Biochemist: The target is a DUF1905 domain-containing protein from unclassified Sphingomonas, and the sequence used, possibly one domain of it, is: MTDSDDPTHEFETALWRWTPEPPAKGSWHFVTIDGEAADAIRALGFERRMLGGARGFGAVRLRASVNGVPFETSAFPQKESGGYLLPVKAAVRKAAGVGEGDLVTIGLWA
The starting binder, a minibinder of 88 residues, is: EEEEFELAVKSPLRFMLRNNGVSVSGGKVTSKEVLTLKSLKETLEEMADHMDDEKNAKKFKKALKKFLKKEKFSDTVSYNEIVKALLQ

Predicted complex (target, then binder):
Amino acid sequence: MTDSDDPTHEFETALWRWTPEPPAKGSWHFVTIDGEAADAIRALGFERRMLGGARGFGAVRLRASVNGVPFETSAFPQKESGGYLLPVKAAVRKAAGVGEGDLVTIGLWA
Amino acid sequence: EEEEFELAVKSPLRFMLRNNGVSVSGGKVTSKEVLTLKSLKETLEEMADHMDDEKNAKKFKKALKKFLKKEKFSDTVSYNEIVKALLQ
């Protein structure tokens, strides 16, 4: 039994860093979402497409948390696995005290 | 350094296309999916906002503007058009 402010899905996963191939610069941090959480994101995305709110590349905007630190972001599909990638920006990582390779608790409102 | 950031825009595009089941390396695109130019810009700007370094994110957004101006995509953009831009 969860309140409207509690995440609908909560799980632990590893934070990982993505860097483009040289000479491109930059880096991003992601978590991978699979299982029932991914199914929920997919259902949310479908619902929004039915209402005319589709986003590019199948992205689904949602509320999330990392170790209880809330933020809004988009989850991006990864069709080979049937899952989603969720970017975790630097400000959120700093507030949560986490970095590449750490196990983090992800909350989703999907 | 400016050239490196222009290439960095192409890398997120390749990443998103691959994750959508569209391979750039083969040169042939079987997907019939399209998106609006607006949604393409919004998605790439969101990716830039998630870059680890805010200073680099600003440089990325500047390069993105130049890339989109150079490529002159239609208001409705196909994955095929994006792949062609990446293979140039």
All the structures and binding outcomes we discuss were computed by a structure prediction model; none was measured. The first candidate carries F15M, in helix 1, and N56D, in helix 3. Can this pair be regarded as beneficial for engagement of the target?

Structural biologist: Yes, it is predicted to be beneficial, so both mutations enter the reference. F15 lies against the target's W18, F30 and L85; M15 keeps W18 and F30 but gives up L85. N56 has no lasting contact, and D56 only grazes G26. Elsewhere, the binder's I82 gains contact with F57, while E4 loses its salt bridge with K25. Methionine is slimmer and more flexible than phenylalanine, which may suit this spot, but the pair can't be separated here.

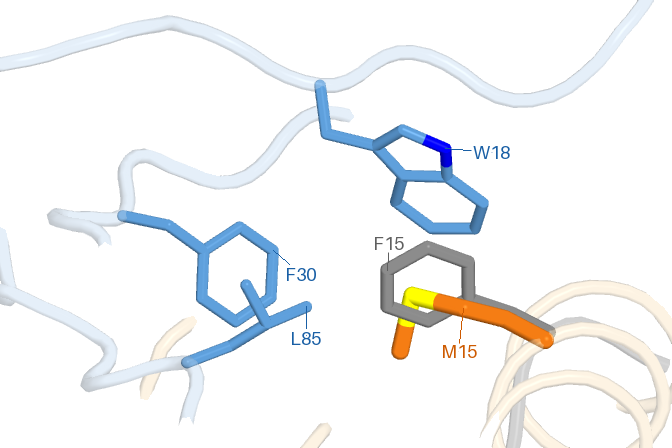
Close-up of F15M, with the old side chain in gray, the new one in orange and the target's W18, F30 and L85 in blue. Throughout, dashed lines are the polar contacts of just the one model drawn; the text counts only contacts that most of the models share.

Biochemist: Next come E4L and F5L, both in helix 1, with D52E in the loop after helix 2. What's this trio likely to do to binding?

Structural biologist: Likely diminish it, by the model's estimate, so the reference is unchanged. E4 touches P23 and K25 and shares a backbone-to-backbone hydrogen bond with K25; L4 retains only P23. F5 rests on K25, and L5 has no steady contact. D52 forms salt bridges with R17 and R93 and hydrogen bonds with S27 and H29. E52 keeps R17 and S27 but loses the R93 bridge and the H29 hydrogen bond. Glutamate has the same charge on a longer side chain, so length may matter here, though three changes came together.

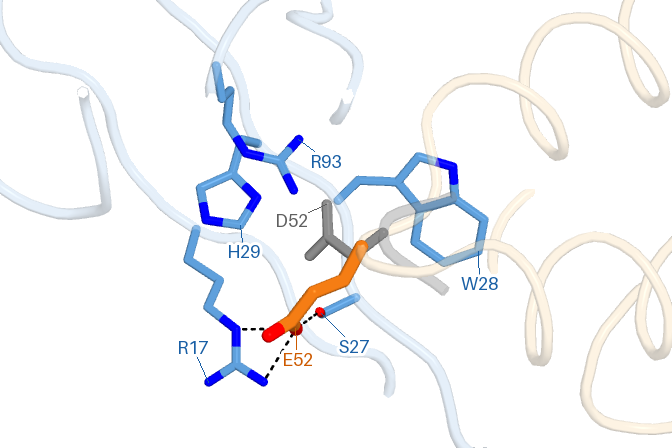
Close-up of D52E, with the target's R17, S27, W28, H29 and R93.

Biochemist: Suppose L13R, in helix 1, and L40F, in helix 2, were introduced into the reference. What would happen to its binding?

Structural biologist: It would probably weaken a great deal, and neither mutation is kept. Both leucines sit against the target's F57. F40 still does, but R13 finds no steady partner. The whole predicted pose shifts: T43 and L44 pick up contacts around G56 and F57, while L7, S11 and M15 lose theirs with A24, P20 and W18. A likely reason is that a charged arginine is a poor replacement for a greasy leucine beside F57, but L40F may share the blame.

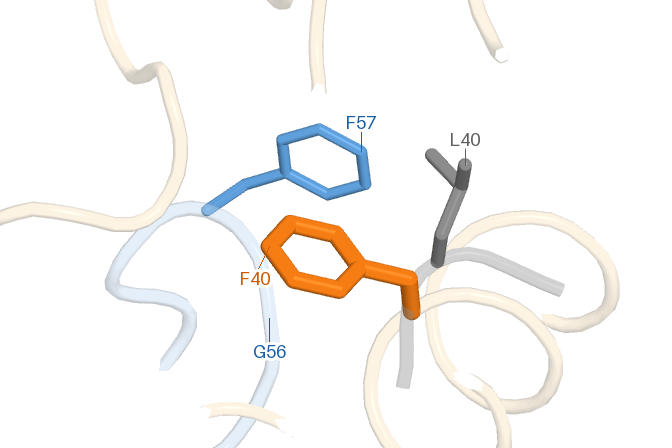
Close-up of L40F, with the target's G56 and F57.

Biochemist: Now E46L in helix 2, M51F in the loop after it, and D56I in helix 3. Can this combination be regarded as beneficial?

Structural biologist: No, it is predicted to be strongly detrimental, and the reference stands. The model no longer places the binder dependably, so the new side chains' contacts can't be read. What is at stake is clearer: E46 forms salt bridges with R55 and R61 and hydrogen bonds with S74, M51 covers W28, and D56 merely grazes G26. Leucine cannot replace E46's negative charge opposite two arginines, which may explain much of the loss, though the trio doesn't isolate it.

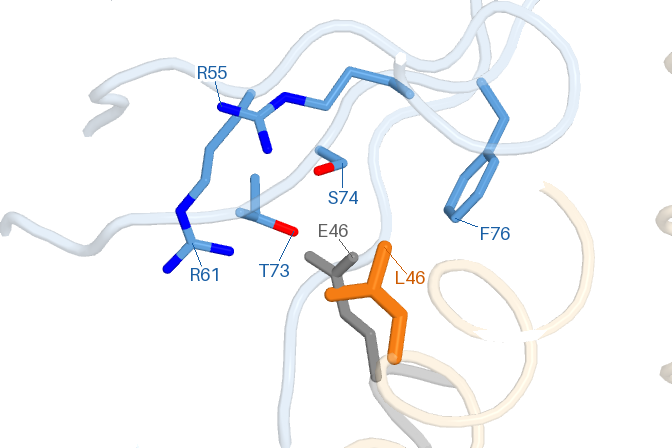
Close-up of E46L, with the target's R55, R61, T73, S74 and F76.

Biochemist: A single change this time: E3V, near the start of helix 1. What's it likely to do to binding?

Structural biologist: Likely enhance it, according to the prediction, and V3 joins the reference. The contacts don't say why. Neither E3 nor V3 has a steady partner on the target, and no other contact is reported to change. The benefit is credited to this mutation because it was made alone, but its mechanism remains open.

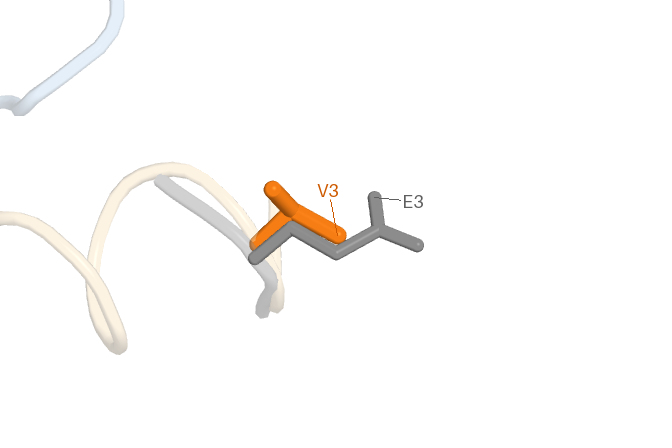
Close-up of E3V, where no target residue is close enough to be drawn.

Biochemist: Suppose S11N in helix 1, H50R in helix 2 and D52P in the loop were introduced together. What would happen?

Structural biologist: Binding would probably weaken severely, so the reference keeps its own residues. N11 holds P20 and adds W18. R50 keeps its hydrogen bond to T73 and its contact with P87, swapping K89 for W28. The striking change is at position 52: D52's salt bridge with R93, its hydrogen bonds with S27 and H29 and its hold on W28 all vanish, leaving P52 grazing G26 and S27. Proline has no charge to offer R93, a plausible contributor to the loss.

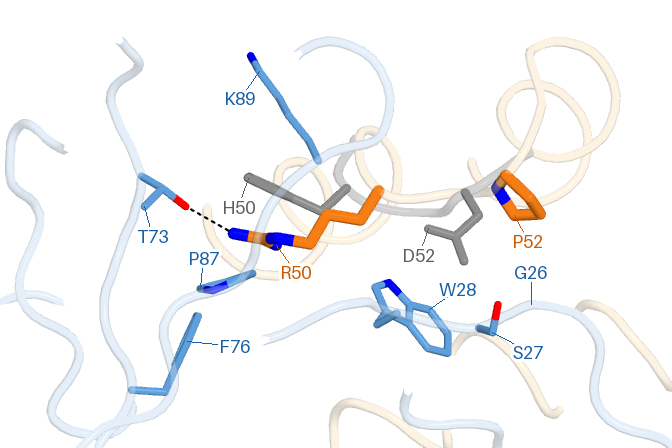
Close-up of H50R and D52P, with the target's G26, S27, W28, T73, F76, P87 and K89.

Biochemist: Can N19T, at the end of helix 1, and M47H, in helix 2, be regarded as beneficial together?

Structural biologist: No, the pair is predicted to be detrimental, and it is dropped. T19 actually gains: it keeps N19's contact with Q78 and backbone-to-backbone hydrogen bond with K79, and its side chain adds a hydrogen bond to P77's backbone. At position 47, the binder's backbone still bonds to W28, but H47 touches only F76, where M47 also covers W28. Histidine is more polar than methionine, which may suit W28 less well, though the two mutations aren't separated.

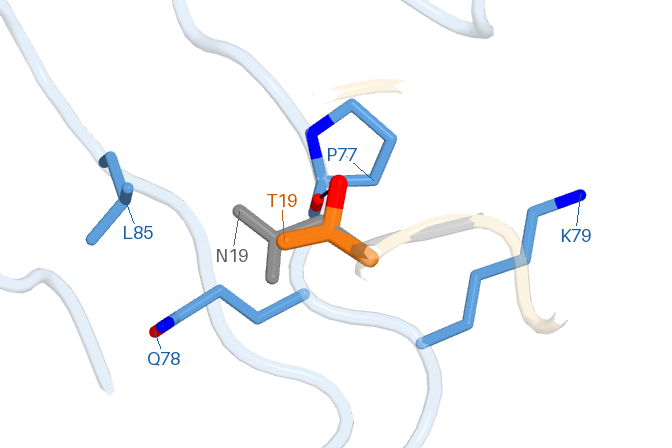
Close-up of N19T, with the target's P77, Q78, K79 and L85.

Biochemist: What are L40E and D49S, both in helix 2, likely to do to binding?

Structural biologist: Likely diminish it sharply, in the model's view; the reference remains as it was. E40 isn't short of contacts: it touches G56 and F57, and its side chain hydrogen-bonds to F57's backbone, where L40 simply rests on F57. S49 loses D49's faint touch on K89. Meanwhile A8 leaves K25, M15 leaves F30 and L35 leaves G56. One inference is that a charged side chain is costly beside the aromatic F57, even with an added hydrogen bond.

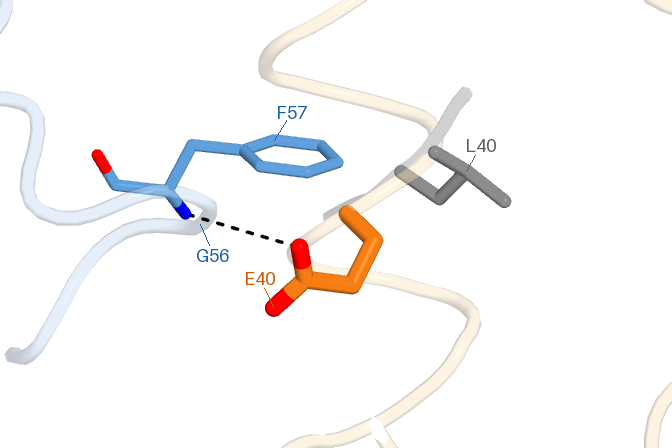
Close-up of L40E, with the target's G56 and F57.

Biochemist: Suppose position 15 were returned to phenylalanine, M15F, with everything else in the reference kept. What would happen to its binding?

Structural biologist: It would probably weaken, so methionine stays. F15 holds on to W18 and F30 and even regains L85, so its own contacts don't explain the result. The only reported loss is S39's hydrogen bond to G56's backbone. Still, this isolates the position: in this background the model prefers methionine to phenylalanine, which suggests that F15M contributed to the earlier gain.

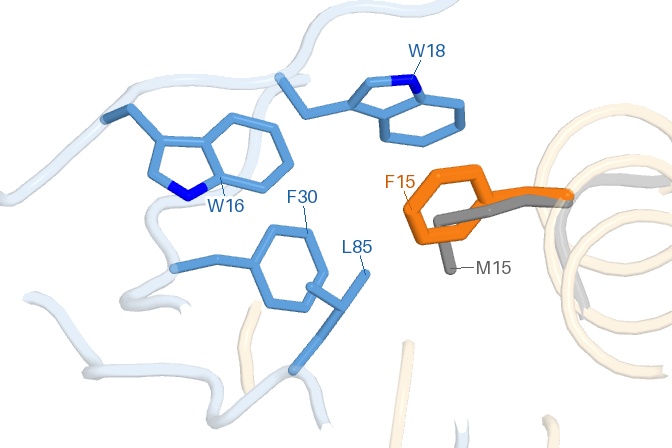
Close-up of M15F, with the target's W16, W18, F30 and L85.

Biochemist: Can L35G, in strand 1, and D52M, in the loop, be regarded as beneficial for engagement of the target?

Structural biologist: No, together they are predicted to be heavily detrimental, and neither is adopted. L35 covers G56 and F57; G35 has no steady contact, as might be expected once the side chain is gone. M52 still touches W28 but loses the bridge to R93 and the hydrogen bonds with S27 and H29. E4 and F5 also come away from K25. New contacts from E46, H50 and M51 to R61, T73 and F30 don't rescue the prediction.

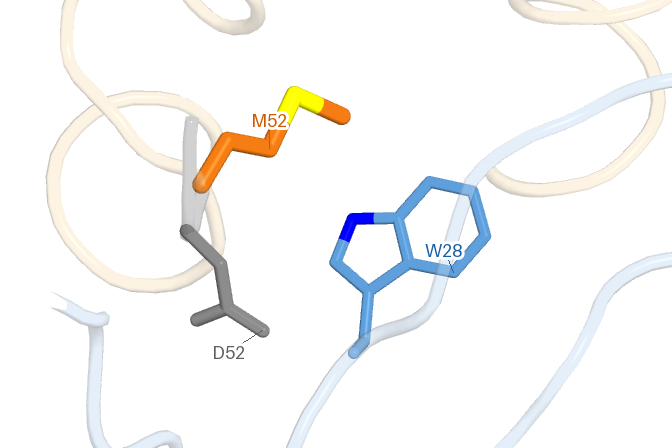
Close-up of D52M, with the old binder laid onto the new pose and the target's W28.

Biochemist: What's N20D, at the end of helix 1, likely to do to binding?

Structural biologist: Likely diminish it, the model suggests, so N20 is retained. N20 rests on F57, and its side chain hydrogen-bonds to that residue's backbone. D20 loses both and forms a salt bridge with K79 instead. Two more salt bridges appear, from the binder's E33 to R49 and from D52 to R17. The inference is that extra charge pairing doesn't make up for losing the neutral side chain's hold on F57.

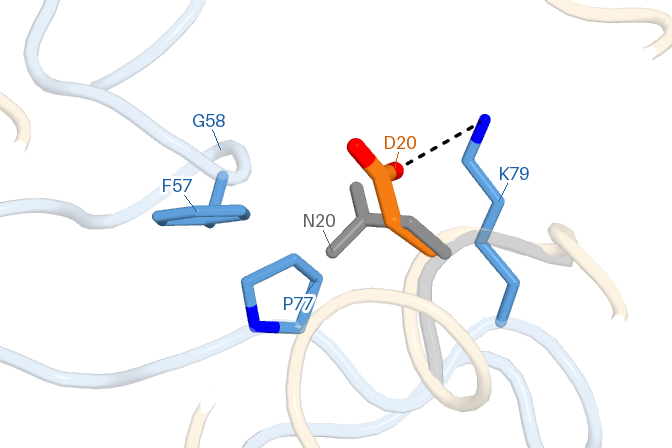
Close-up of N20D, with the target's F57, G58, P77 and K79.

Biochemist: Suppose E4V, in helix 1, were introduced alone. What would happen to binding?

Structural biologist: It would probably weaken, so E4 stays in the reference. V4 still touches P23 and K25, but the backbone-to-backbone hydrogen bond with K25 is lost. Valine also removes a negative charge next to the target's lysine, a reasonable explanation for the drop. Farther away, M15 loses F30, and Y79's side chain loses its hydrogen bond to F57's backbone.

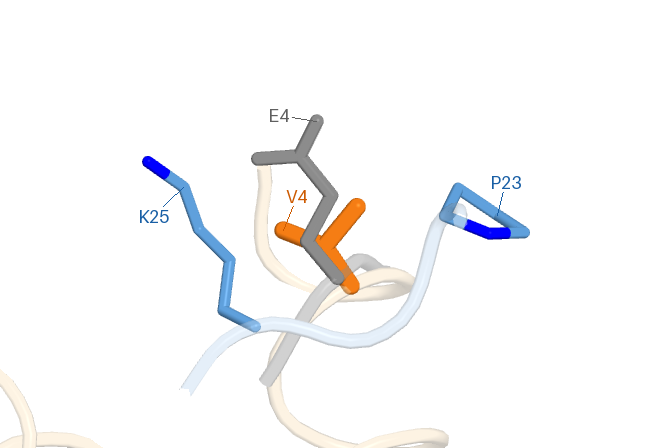
Close-up of E4V, with the target's P23 and K25.

Biochemist: Can N19D, in helix 1, with Y79F, in helix 4, be regarded as beneficial?

Structural biologist: No, the pair is predicted to be detrimental and is not carried forward. D19 touches P77 and Q78, and its side chain bonds to K79's backbone, replacing the backbone-to-backbone bond N19 makes. F79 still rests on F57 but loses the tyrosine's hydrogen bond to that residue's backbone. That fits phenylalanine's lack of a hydroxyl group, though the weaker prediction can't be pinned on either mutation.

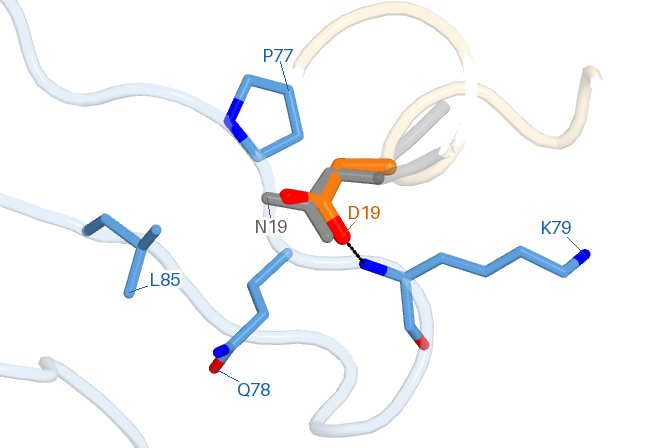
Close-up of N19D, with the target's P77, Q78, K79 and L85.

Biochemist: What are N19F in helix 1, E46Y in helix 2 and D52F in the loop likely to do as a set?

Structural biologist: Likely diminish binding severely, by the model's reckoning, so all three are set aside. F19 keeps the backbone bond to K79 but trades Q78 for L85. Y46 makes many contacts, including R55, F76 and P87, and hydrogen-bonds with T73 and S74, yet the salt bridges to R55 and R61 are gone. F52 touches K25 and G26 and loses D52's bonds and bridge. A probable factor is the removal of two negative charges that face target arginines. L13 and L17 also lose F57.

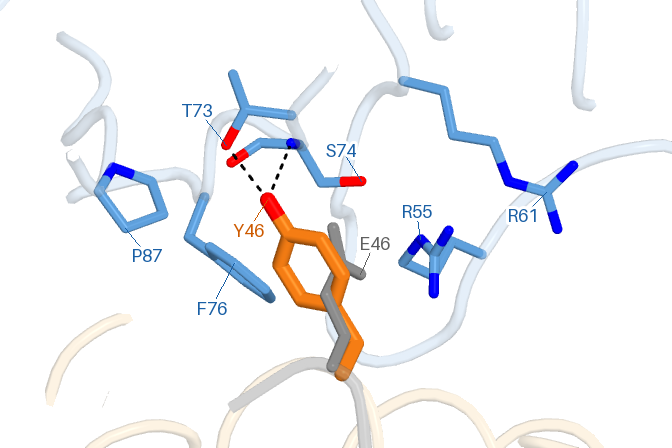
Close-up of E46Y, with the target's R55, R61, T73, S74, F76 and P87.

Biochemist: Suppose L7A and P12V, in helix 1, were combined with H50N, in helix 2. What would happen to binding?

Structural biologist: It would likely improve, in the prediction, and all three mutations enter the reference. A7 is smaller but touches the same P23 and A24 as L7. V12 keeps P12's contact with W28 and adds W18. N50 keeps P87 but gives up H50's hydrogen bond to T73 and its contact with K89. M47 gains F30, while A8, S11 and Y79 each lose a contact or bond. The extra hydrophobic contact with W18 may help, but the trio gives no way to divide the credit.

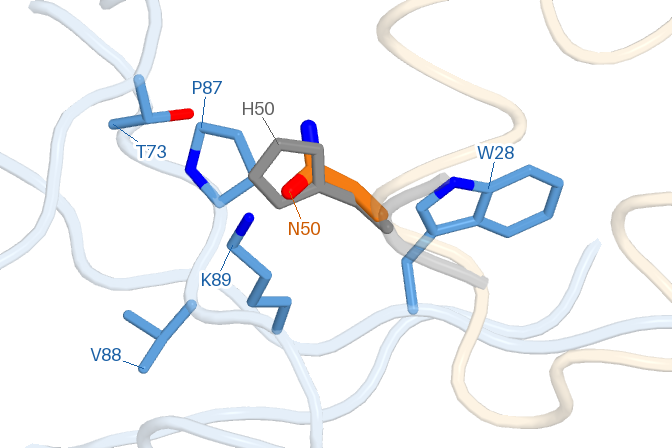
Close-up of H50N, with the target's W28, T73, P87, V88 and K89.

Biochemist: Can S39A, in helix 2, be regarded as beneficial?

Structural biologist: No, it is predicted to be inconsequential, so S39 remains by default. Serine and alanine both do no more than graze G56. With so little contact before or after, losing a small polar group would be expected to matter little.

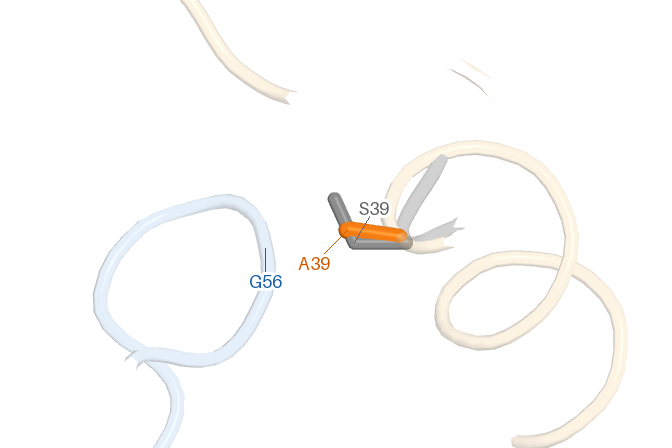
Close-up of S39A, with the target's G56.

Biochemist: What are L13R and N20E, in helix 1, and S39G, in helix 2, likely to do to binding?

Structural biologist: Likely diminish it greatly, according to the model; none is kept. R13 only grazes F57, where L13 sits firmly. E20 loses N20's contact and hydrogen bond with F57 and just brushes R49. G39 grazes G56 as S39 does. V3 and S11 gain contacts with P23, W18 and P20, but E4 loses P23 and its backbone bond with K25, and F5 leaves K25. Two charged side chains replacing neutral ones around F57 may explain the drop.

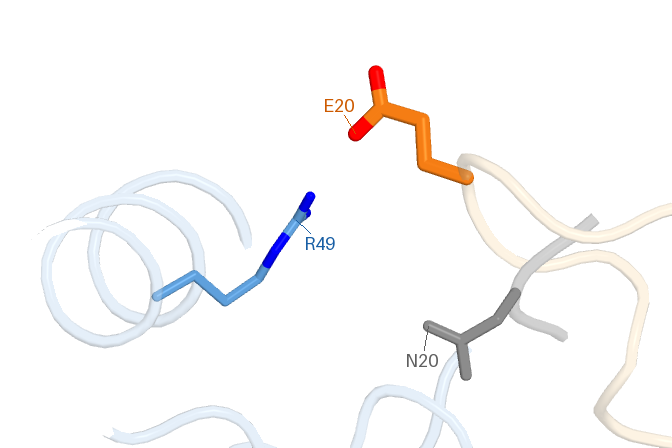
Close-up of N20E, with the old binder laid onto the new pose and the target's R49.

Biochemist: Suppose A7L, which restores the original leucine, were paired with S11A, also in helix 1. What would happen?

Structural biologist: Probably little change at all, so the reference keeps A7 and S11. L7 touches P23 and A24, just as A7 does. S11 lightly brushes W18, P20, E21 and A24; A11 brushes only W18 and P20. The near-identical main contacts fit the flat prediction, although two opposing effects could also cancel.

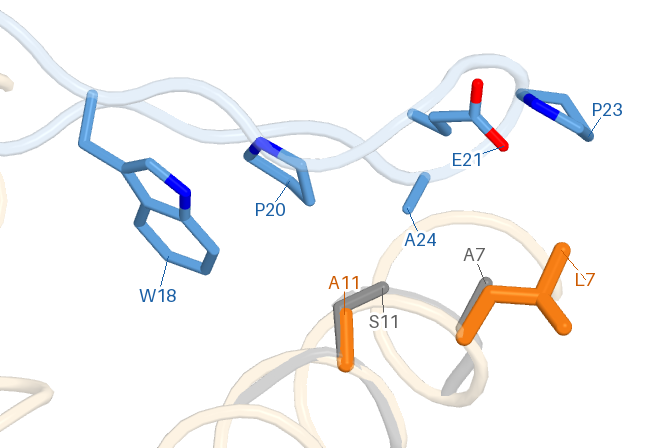
Close-up of A7L and S11A, with the target's W18, P20, E21, P23 and A24.

Biochemist: Can N19G, at the end of helix 1, be regarded as beneficial for engagement of the target?

Structural biologist: No, it is predicted to be inconsequential, and N19 stays. Glycine gives up the contact with Q78 but keeps the backbone-to-backbone hydrogen bond with K79. This suggests that the asparagine side chain adds little.

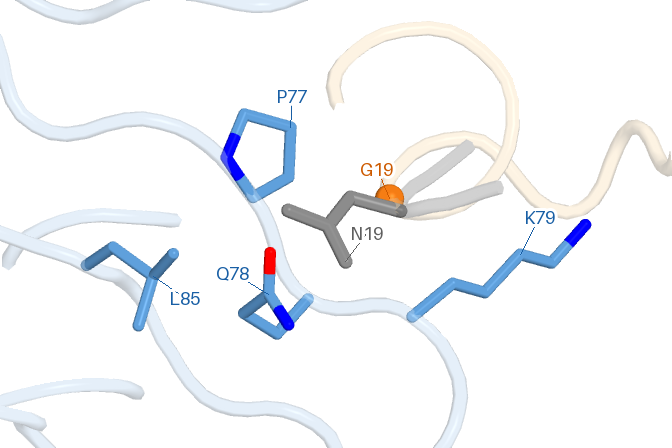
Close-up of N19G, with the target's P77, Q78, K79 and L85.

Biochemist: Which design ends as the overall best?

Structural biologist: The reference carrying V3, A7, V12, M15, N50 and D56, which is predicted to bind far better than the starting design: EEVEFEAAVKSVLRMMLRNNGVSVSGGKVTSKEVLTLKSLKETLEEMADNMDDEKDAKKFKKALKKFLKKEKFSDTVSYNEIVKALLQ

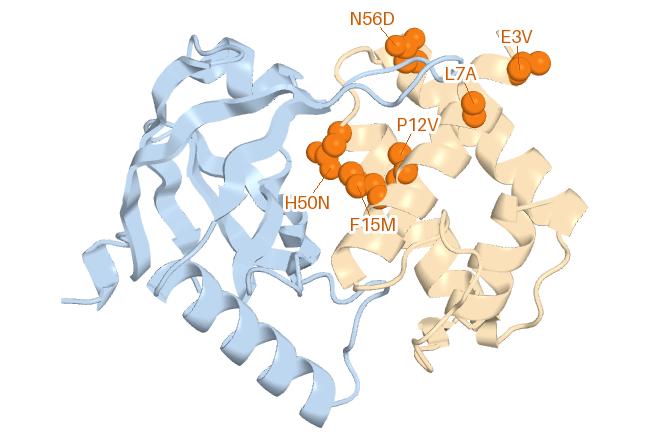
The whole final complex, with the target in pale blue, the binder in pale orange and the side chains that differ from the start as orange spheres.

Biochemist: So what does this target want from a binder?

Structural biologist: The predictions favor a greasy surface around the target's F57, built from L13, L17, L35 and L40 with T43, Y79 and I82. Charged replacements at 13 and 40 appear only in much weaker candidates, always alongside other mutations. N20 should stay neutral and polar: aspartate alone weakens the prediction.

Acids belong opposite the basic residues. E4 near K25 has the clearest support, since valine alone is worse. E46 facing R55 and R61, and D52 facing R17 and R93, look important too: every replacement tried there accompanies a weaker prediction, even glutamate at 52, but always in combination.

Around W18, W28 and F30, the predictions favor M15 over phenylalanine, with M47 and V12 as hydrophobic neighbors; the last two were never tested alone. Positions 19 and 39 tolerate a smaller side chain, provided 19 keeps its backbone bond to K79. V3 helps without a visible contact, a reminder that contacts alone don't explain every prediction.